The target is a bacterial YdhG-like domain-containing protein.

Target sequence: MTSSPLPDIVVPAYDKYPAAIREKLLNLREMILDTAASIPAVGPIEEALKWGQPSFLTAKSKSGTTIRIDQVRENQGQYALYVHCQTNLLDQFRELYPTEFTYSGNRAILFNEKDNLATHALQHCISLALTYHLKKKQL

Starting nanobody, numbered sequentially rather than by an antibody scheme: QVQLVESGGALVQPGGSLRLSCAASGFTGFILYDRWYRQAPGKEREWVAGMLNVIDETSYEDSVKGRFTISRDDARNTVYLQMNSLKPEDTAVYYCNVKSLREYWGQGTQVTVSS

Predicted complex (target, then binder):
Amino acid sequence: MTSSPLPDIVVPAYDKYPAAIREKLLNLREMILDTAASIPAVGPIEEALKWGQPSFLTAKSKSGTTIRIDQVRENQGQYALYVHCQTNLLDQFRELYPTEFTYSGNRAILFNEKDNLATHALQHCISLALTYHLKKKQL
Amino acid sequence: QVQLVESGGALVQPGGSLRLSCAASGFTGFILYDRWYRQAPGKEREWVAGMLNVIDETSYEDSVKGRFTISRDDARNTVYLQMNSLKPEDTAVYYCNVKSLREYWGQGTQVTVSS
């Protein structure tokens, strides 16, 4: 379940990252896929590039919103997980985990390659994104 | 050290009720699923009920729908299975299961439904 092969369409994006950042982004990818596999209602994840960024879509189930990951080129050693800016997800993340992560605007969790991940908190945030549409409309 | 402790298994007559408990200790962090499984003699372990905690959604195996209810006490980190209208085919060892980053199992509690 972990270590899923990379689809050909995303390989060029991962190949362009510095090696340390690529390793961290592949770790994020595995966590996103493992979380999705643990939730039957999410169904299969489609991996694609959006704006050149590895992206994770609930295209069949439509259970959630798209997650994107990428390096942050302005700060060496920094990478990010992005959610759709028109969701209220970052507000939820800040309420749940005010000190566990660094947030940027209404769409990004920022990471440094040298930091330990709050992996339980991150799994929760990923699960919120992947199930964003499973409850009644989010108004 | 994570530990799941089940309790509440007993011998009851058909039509009776039982409440199973599963207390989690030594665990900190988000729990994605709380689940109950059962294993009858000579059968494979089967899923009975689950709660997906990210959206508070419960689900049940068809043969127990309307009779069994899963619920949770967040303050005590304990999950329950209320079993009503018990039938002889509900006889099994019942296991709680917690899924977070890892999967954890209890040791089981025996439920016997017999005259």

All structures here, and all judgments of whether a change strengthens, weakens or preserves binding, are computed rather than measured.

## Mutant 1: Asp56Val, Ser100Thr, Leu101Val

In the starting nanobody, the first template, CDR3 Ser100 makes a backbone hydrogen bond to target Gln123, and Leu101 rests against target Thr119, His120 and Gln123. CDR2 Asp56 has no lasting contact. There is reason to expect that these changes together make binding much weaker. No reliable complex emerges, so the cause cannot be located, and the template stays.

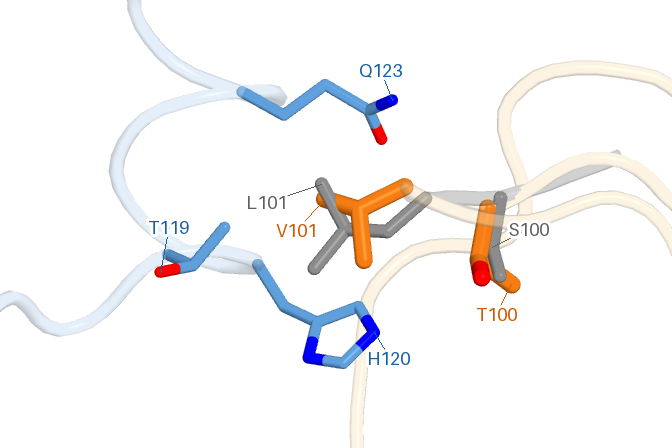
Leu101Val and Ser100Thr near target Thr119, His120 and Gln123, with old side chains gray, new ones orange and target residues blue. In every panel, a dashed line is a polar contact in that particular model; only those that persist from model to model count as bonds in the text.

## Mutant 2: Leu101Val

Binder Leu101, against target Thr119, His120 and Gln123, is now shortened on its own. The predicted effect on binding is about neutral, and the template is unchanged. Valine reaches the same residues and adds a backbone hydrogen bond to Gln123, while binder Lys99 gains a salt bridge with target Asp34. This change alone therefore does not account for mutant 1.

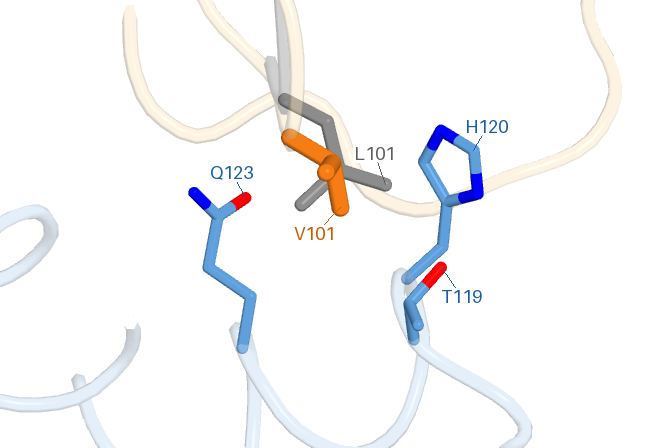
Leu101Val beside target Thr119, His120 and Gln123.

## Mutant 3: Leu52His

Binder Leu52, in CDR2, lies against Ile39 in a target loop. The histidine variant is predicted to reduce affinity sharply and is dropped. The binder has no dependable placement, probably because a rigid, polar ring fits poorly against an aliphatic side chain.

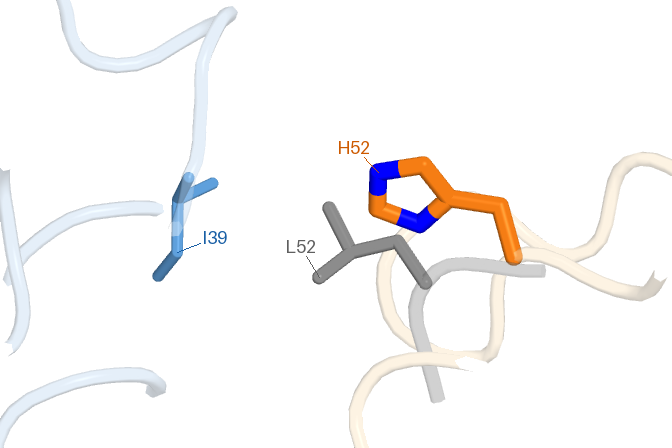
Leu52His beside target Ile39.

## Mutant 4: Phe30His, Leu101Thr

CDR1 Phe30 leans on target His124, and CDR3 Leu101 covers target Thr119, His120 and Gln123. Changing both strongly disfavors modelled binding, so the template stands. No trustworthy arrangement is found. Each change makes a nonpolar contact more polar, which may be costly along this helix, but their effects cannot be separated.

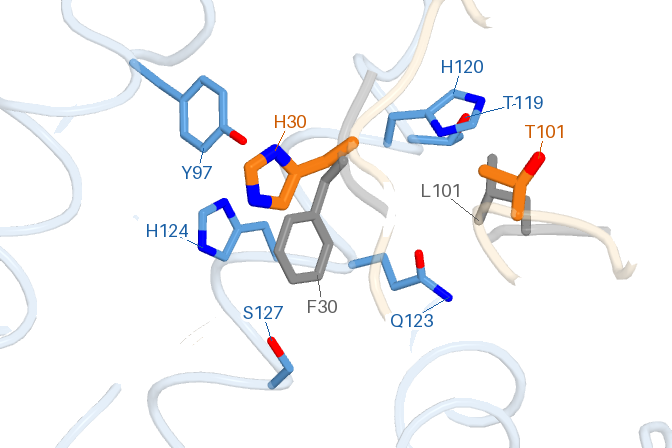
Leu101Thr and Phe30His laid onto the template's pose, near target Thr119, His120, Gln123 and His124.

## Mutant 5: Leu32Ser, Leu52Met

Binder Leu32, in CDR1, and Leu52, in CDR2, both touch target Ile39. This pair of changes is expected to make binding much weaker and is not kept. The complex becomes uncertain. Serine removes nonpolar surface and methionine adds length and flexibility, so either could loosen the fit around Ile39.

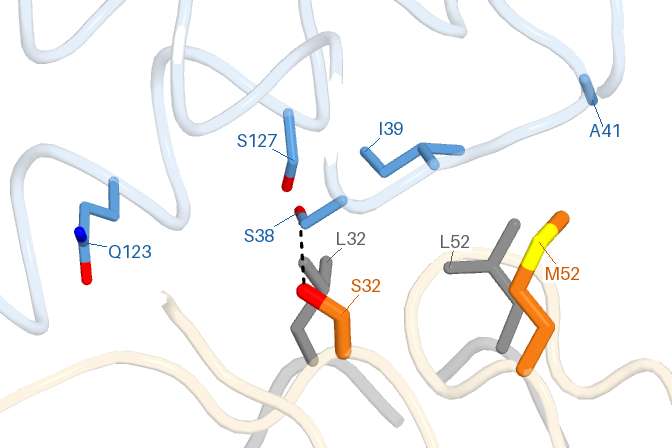
Leu32Ser and Leu52Met near target Ser38, Ile39 and Gln123.

## Mutant 6: Leu52Thr

Binder Leu52, against target Ile39, becomes a smaller residue branched close to the backbone. The computed effect is roughly neutral, leaving the template in place. Threonine still meets Ile39. Binder Tyr33, Ile55 and Lys99 gain contacts with target Ser38, Thr131 and Asp34 respectively, while binder Phe27 leaves target His120. Since threonine is tolerated, histidine's problem may be shape more than polarity.

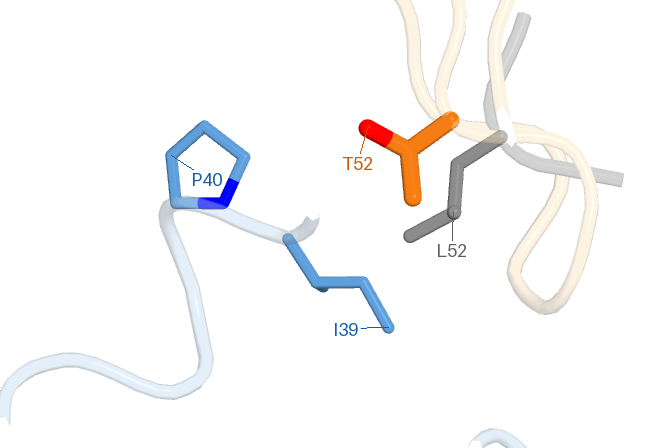
Leu52Thr beside target Ile39 and Pro40.

## Mutant 7: Tyr33Arg, Asp56Gly

CDR1 Tyr33 sits against target Pro40, while binder Asp56 has no regular partner. The double variant is predicted to reduce affinity and is set aside. Arginine trades the Pro40 contact for a hydrogen bond to the backbone of target Ser38, Gly56 stays unengaged, and binder Lys99 pairs with target Asp34. The new bonds may not repay the lost ring contact, or glycine may loosen CDR2.

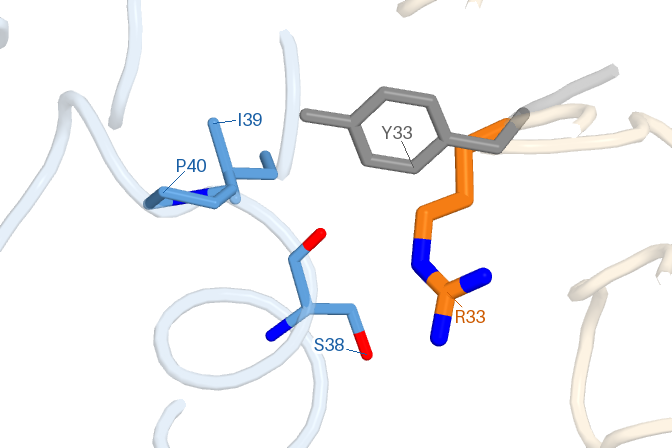
Tyr33Arg beside target Ser38, Ile39 and Pro40.

## Mutant 8: Gly29Ala, Leu32Val

In CDR1, Gly29 only grazes target His120, and Leu32 contacts target Ile39. Together these changes heavily disfavor predicted binding, and the template remains. No credible complex forms. Valine may be too short for this site, or alanine may obstruct a loop shape that glycine allows.

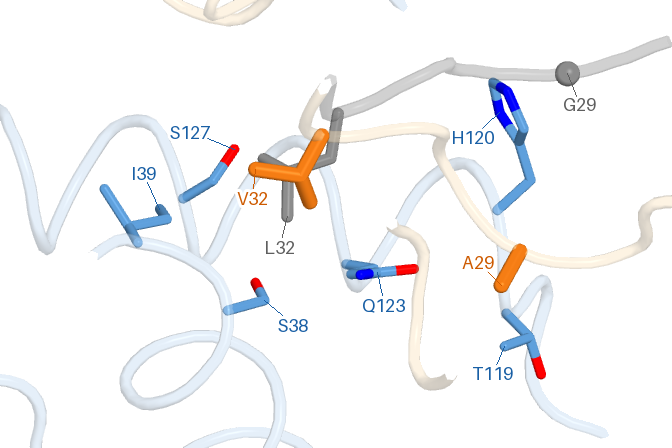
Leu32Val and Gly29Ala near target Ile39, His120 and Gln123.

## Mutant 9: Tyr33Asn, Leu52Thr, Ser100Thr

Binder Tyr33 touches target Pro40, Leu52 touches target Ile39, and Ser100 makes a backbone hydrogen bond to target Gln123. There is reason to expect that this combination makes binding stronger, and it becomes the template.

Asn33 hydrogen-bonds to the backbone of target Ser38, Thr52 keeps Ile39, and Thr100 keeps the Gln123 bond while adding contact with target His120. Binder Leu32 gains target Thr35 and Gln123, and Ile55 gains target Thr131, although Phe27 loses His120. Leu52Thr alone is neutral, which suggests that one or both of the other changes contribute, perhaps by letting the binder settle more closely.

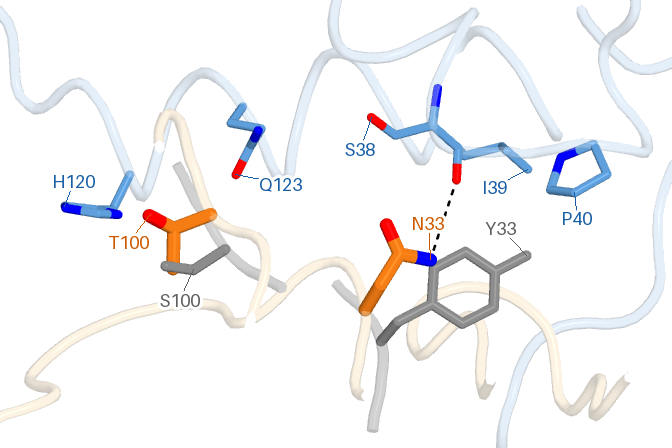
Ser100Thr and Tyr33Asn near target Ser38, Pro40, His120 and Gln123.

## Mutant 10: Asn33Thr

Binder Asn33 supplies the hydrogen bond to the backbone of target Ser38. The predicted effect of threonine here is negative, so asparagine stays. Thr33 touches Ser38 without that bond, and a new hydrogen bond from binder Lys99 to Ser38 apparently does not compensate. Asparagine's amide probably has a reach that the shorter hydroxyl lacks. Arginine makes the bond in mutant 7, however, so the bond alone is no guarantee.

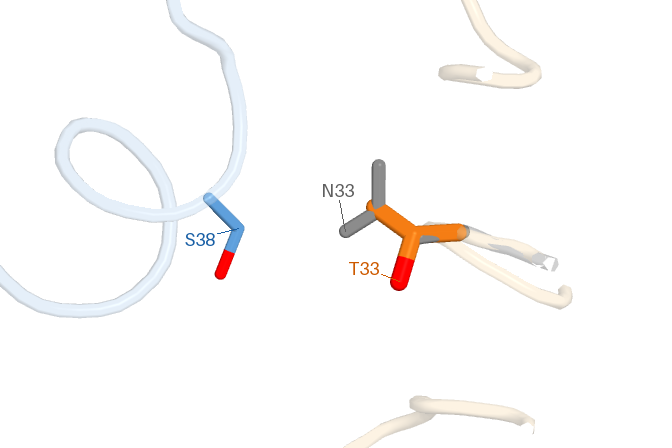
Asn33Thr beside target Ser38.

## Mutant 11: Leu32Phe, Asp56Gly, Leu101Phe

In this template, binder Leu32 nestles among target Thr35, Ser38, Ile39 and Gln123. Binder Asp56 touches target Lys137, and Leu101 meets target Met31, Thr119 and Gln123. The triple variant is computed to reduce affinity greatly and is discarded. Its position on the target is unresolved. Aromatic rings may overcrowd the leucine sites, though the loss of Asp56 could also matter.

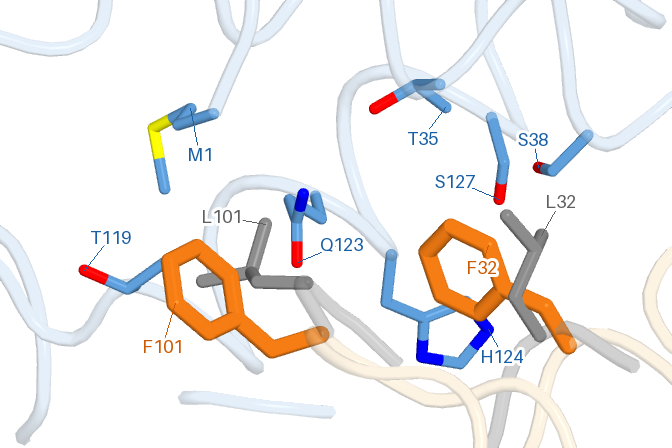
Leu32Phe and Leu101Phe near target Thr35, Ser38, Thr119 and Gln123.

## Mutant 12: Val54Gly

CDR2 Val54 lies against target Ser127 and Leu128, and its backbone hydrogen-bonds to that of target Lys137. Removing its side chain strongly disfavors modelled binding, so valine is retained. No convincing complex remains. Glycine could still form the backbone bond, so the likelier costs are lost nonpolar contact and a more flexible loop.

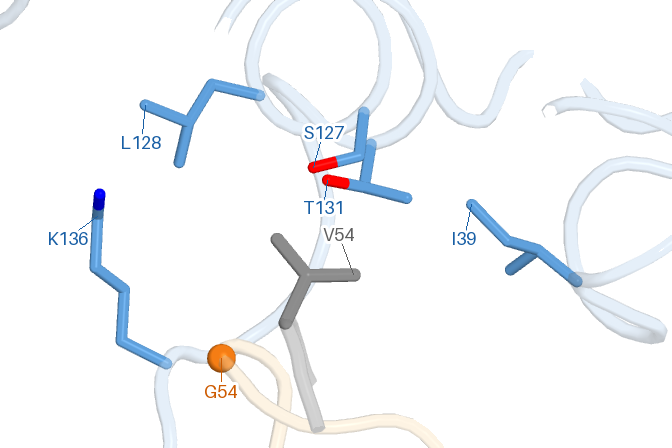
Val54Gly near target Ser127, Leu128 and Thr131.

## Mutant 13: Leu101Val

Binder Leu101, now touching target Met31, Thr119 and Gln123, is again shortened on its own. This time the change is expected to make binding stronger, and it enters the template. Valine gives up Met31 and contacts Thr119, His120 and Gln123. The same change is neutral in mutant 2, so its value seems to depend on the background. The compact side chain may fit better beside binder Thr100.

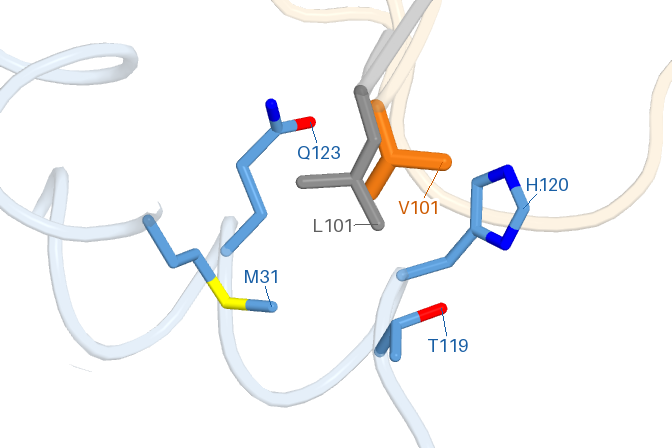
Leu101Val among target Met31, Thr119, His120 and Gln123.

## Mutant 14: Arg35Glu, Lys99Leu

CDR1 Arg35 just brushes target Ser38, while CDR3 Lys99 touches Ser38 and forms a salt bridge with target Asp34. The predicted effect of replacing both is strongly negative, and neither change is carried forward. The binder cannot be placed reliably. Leucine cannot make the salt bridge and glutamate may repel Asp34, so charge is a plausible cause, though neither change is isolated.

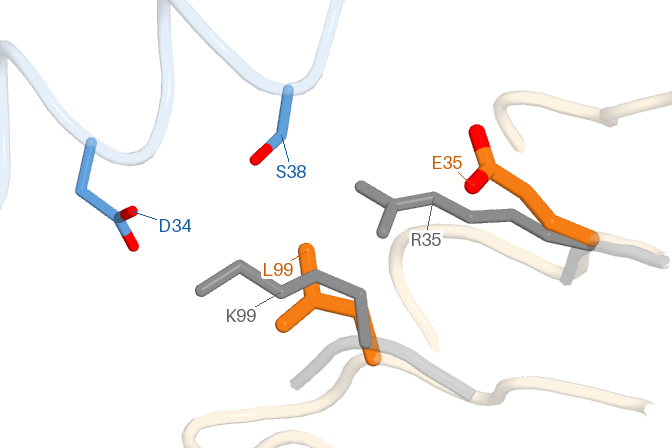
Lys99Leu and Arg35Glu laid onto the template's pose, near target Asp34 and Ser38.

## Mutant 15: Arg35Gly, Val54Gly, Val101Leu

Binder Arg35 skims target Ser38, Val54 engages target Ser127, Leu128 and the Lys137 backbone, and Val101 covers target Thr119, His120 and Gln123. This variant is predicted to lower affinity steeply, and the template holds. There is no well-defined complex. Val54Gly alone has that effect in mutant 12, and Val101Leu undoes a gain, so little can be learned about Arg35.

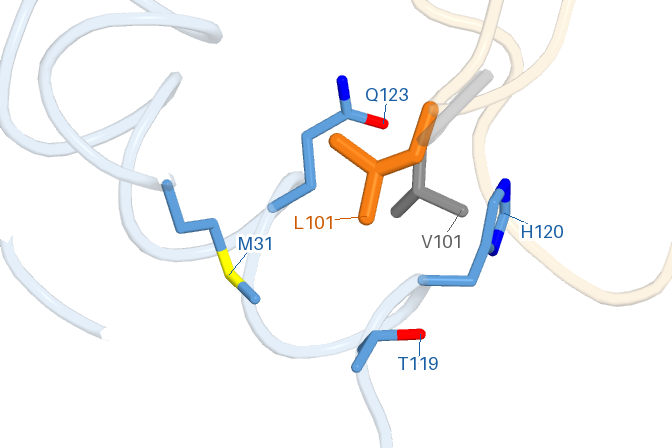
Val101Leu among target Met31, Thr119, His120 and Gln123.

## Mutant 16: Thr100Arg

Binder Thr100 both touches and hydrogen-bonds to target His120, and makes a backbone hydrogen bond to target Gln123. Arginine here strongly disfavors computed binding and is not adopted. No dependable pose results. Serine and threonine both fit, so a long, charged side chain probably lacks room where CDR3 runs close to the target helix.

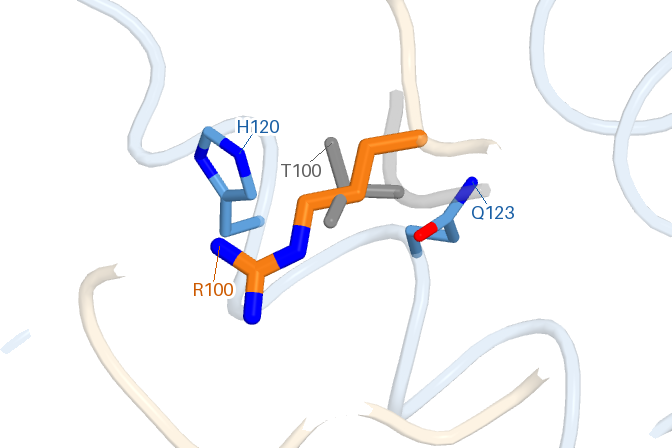
Thr100Arg laid onto the template's pose, beside target His120 and Gln123.

## Mutant 17: Phe27Tyr, Thr52Val

CDR1 Phe27 has no persistent contact in this template, and CDR2 Thr52 touches target Ile39. There is reason to expect that these changes make binding stronger, and both are kept.

Tyr27 settles against target His120, and Val52 stays on Ile39. Binder Val54 loses its backbone bond to target Lys137, and Thr100 no longer presses against His120. Valine keeps threonine's shape but swaps the hydroxyl for a methyl, which should suit isoleucine. The gain could come from that, from the restored ring contact, or from both.

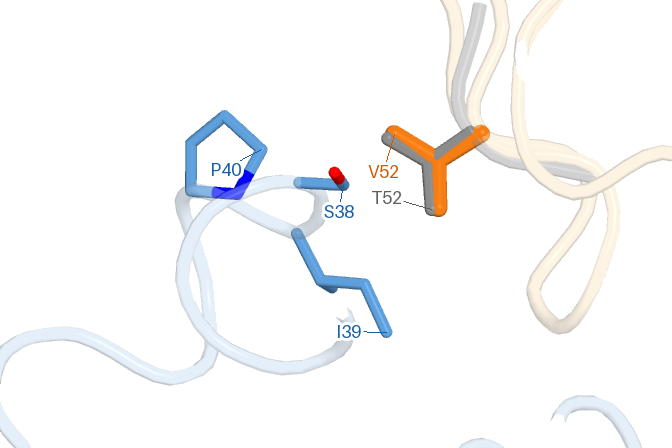
Thr52Val beside target Ser38, Ile39 and Pro40.

## The final design and the target's preferences

Mutant 17 is the best design overall, with a confidently modelled interface and predicted binding far better than the start. It carries Phe27Tyr, Tyr33Asn, Leu52Val, Ser100Thr and Leu101Val.

Final sequence: QVQLVESGGALVQPGGSLRLSCAASGYTGFILNDRWYRQAPGKEREWVAGMVNVIDETSYEDSVKGRFTISRDDARNTVYLQMNSLKPEDTAVYYCNVKTVREYWGQGTQVTVSS

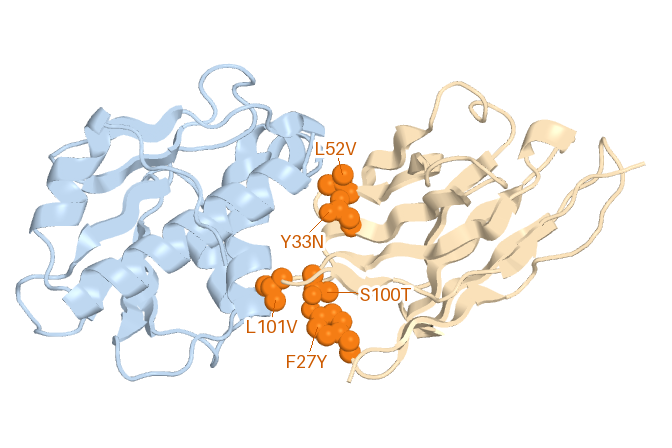
The whole final complex, with the target pale blue, the binder pale orange and side chains that differ from the start as orange spheres.

Around target Ile39, the predictions favor aliphatic side chains: leucine at binder position 32 and a compact, branched residue such as valine at 52. Every mutant replacing Leu32 fares badly, though always with other changes. Nearby, they favor binder Asn33 bonding to the target's Ser38 backbone, and retaining Lys99 opposite target Asp34, although gaining that salt bridge does not by itself ensure improvement.

Along the target helix from Thr119 to Leu134, they favor small, branched residues at binder positions 100 and 101, with Thr100 keeping the backbone bond to Gln123. Aromatic Tyr27 and Phe30 meet target His120 and His124, while nonpolar Val54 and Ile55 cover target Ser127, Leu128, Thr131 and Leu134. The separate contributions of Tyr27, Phe30 and Ile55 are untested.

The clearest things to avoid, each predicted to weaken binding on its own, are histidine at binder position 52, glycine at 54, arginine at 100 and, less severely, threonine at 33. Combined changes also argue, more tentatively, against aromatic bulk at 32 and 101 and against removing the positive charges at 35 and 99.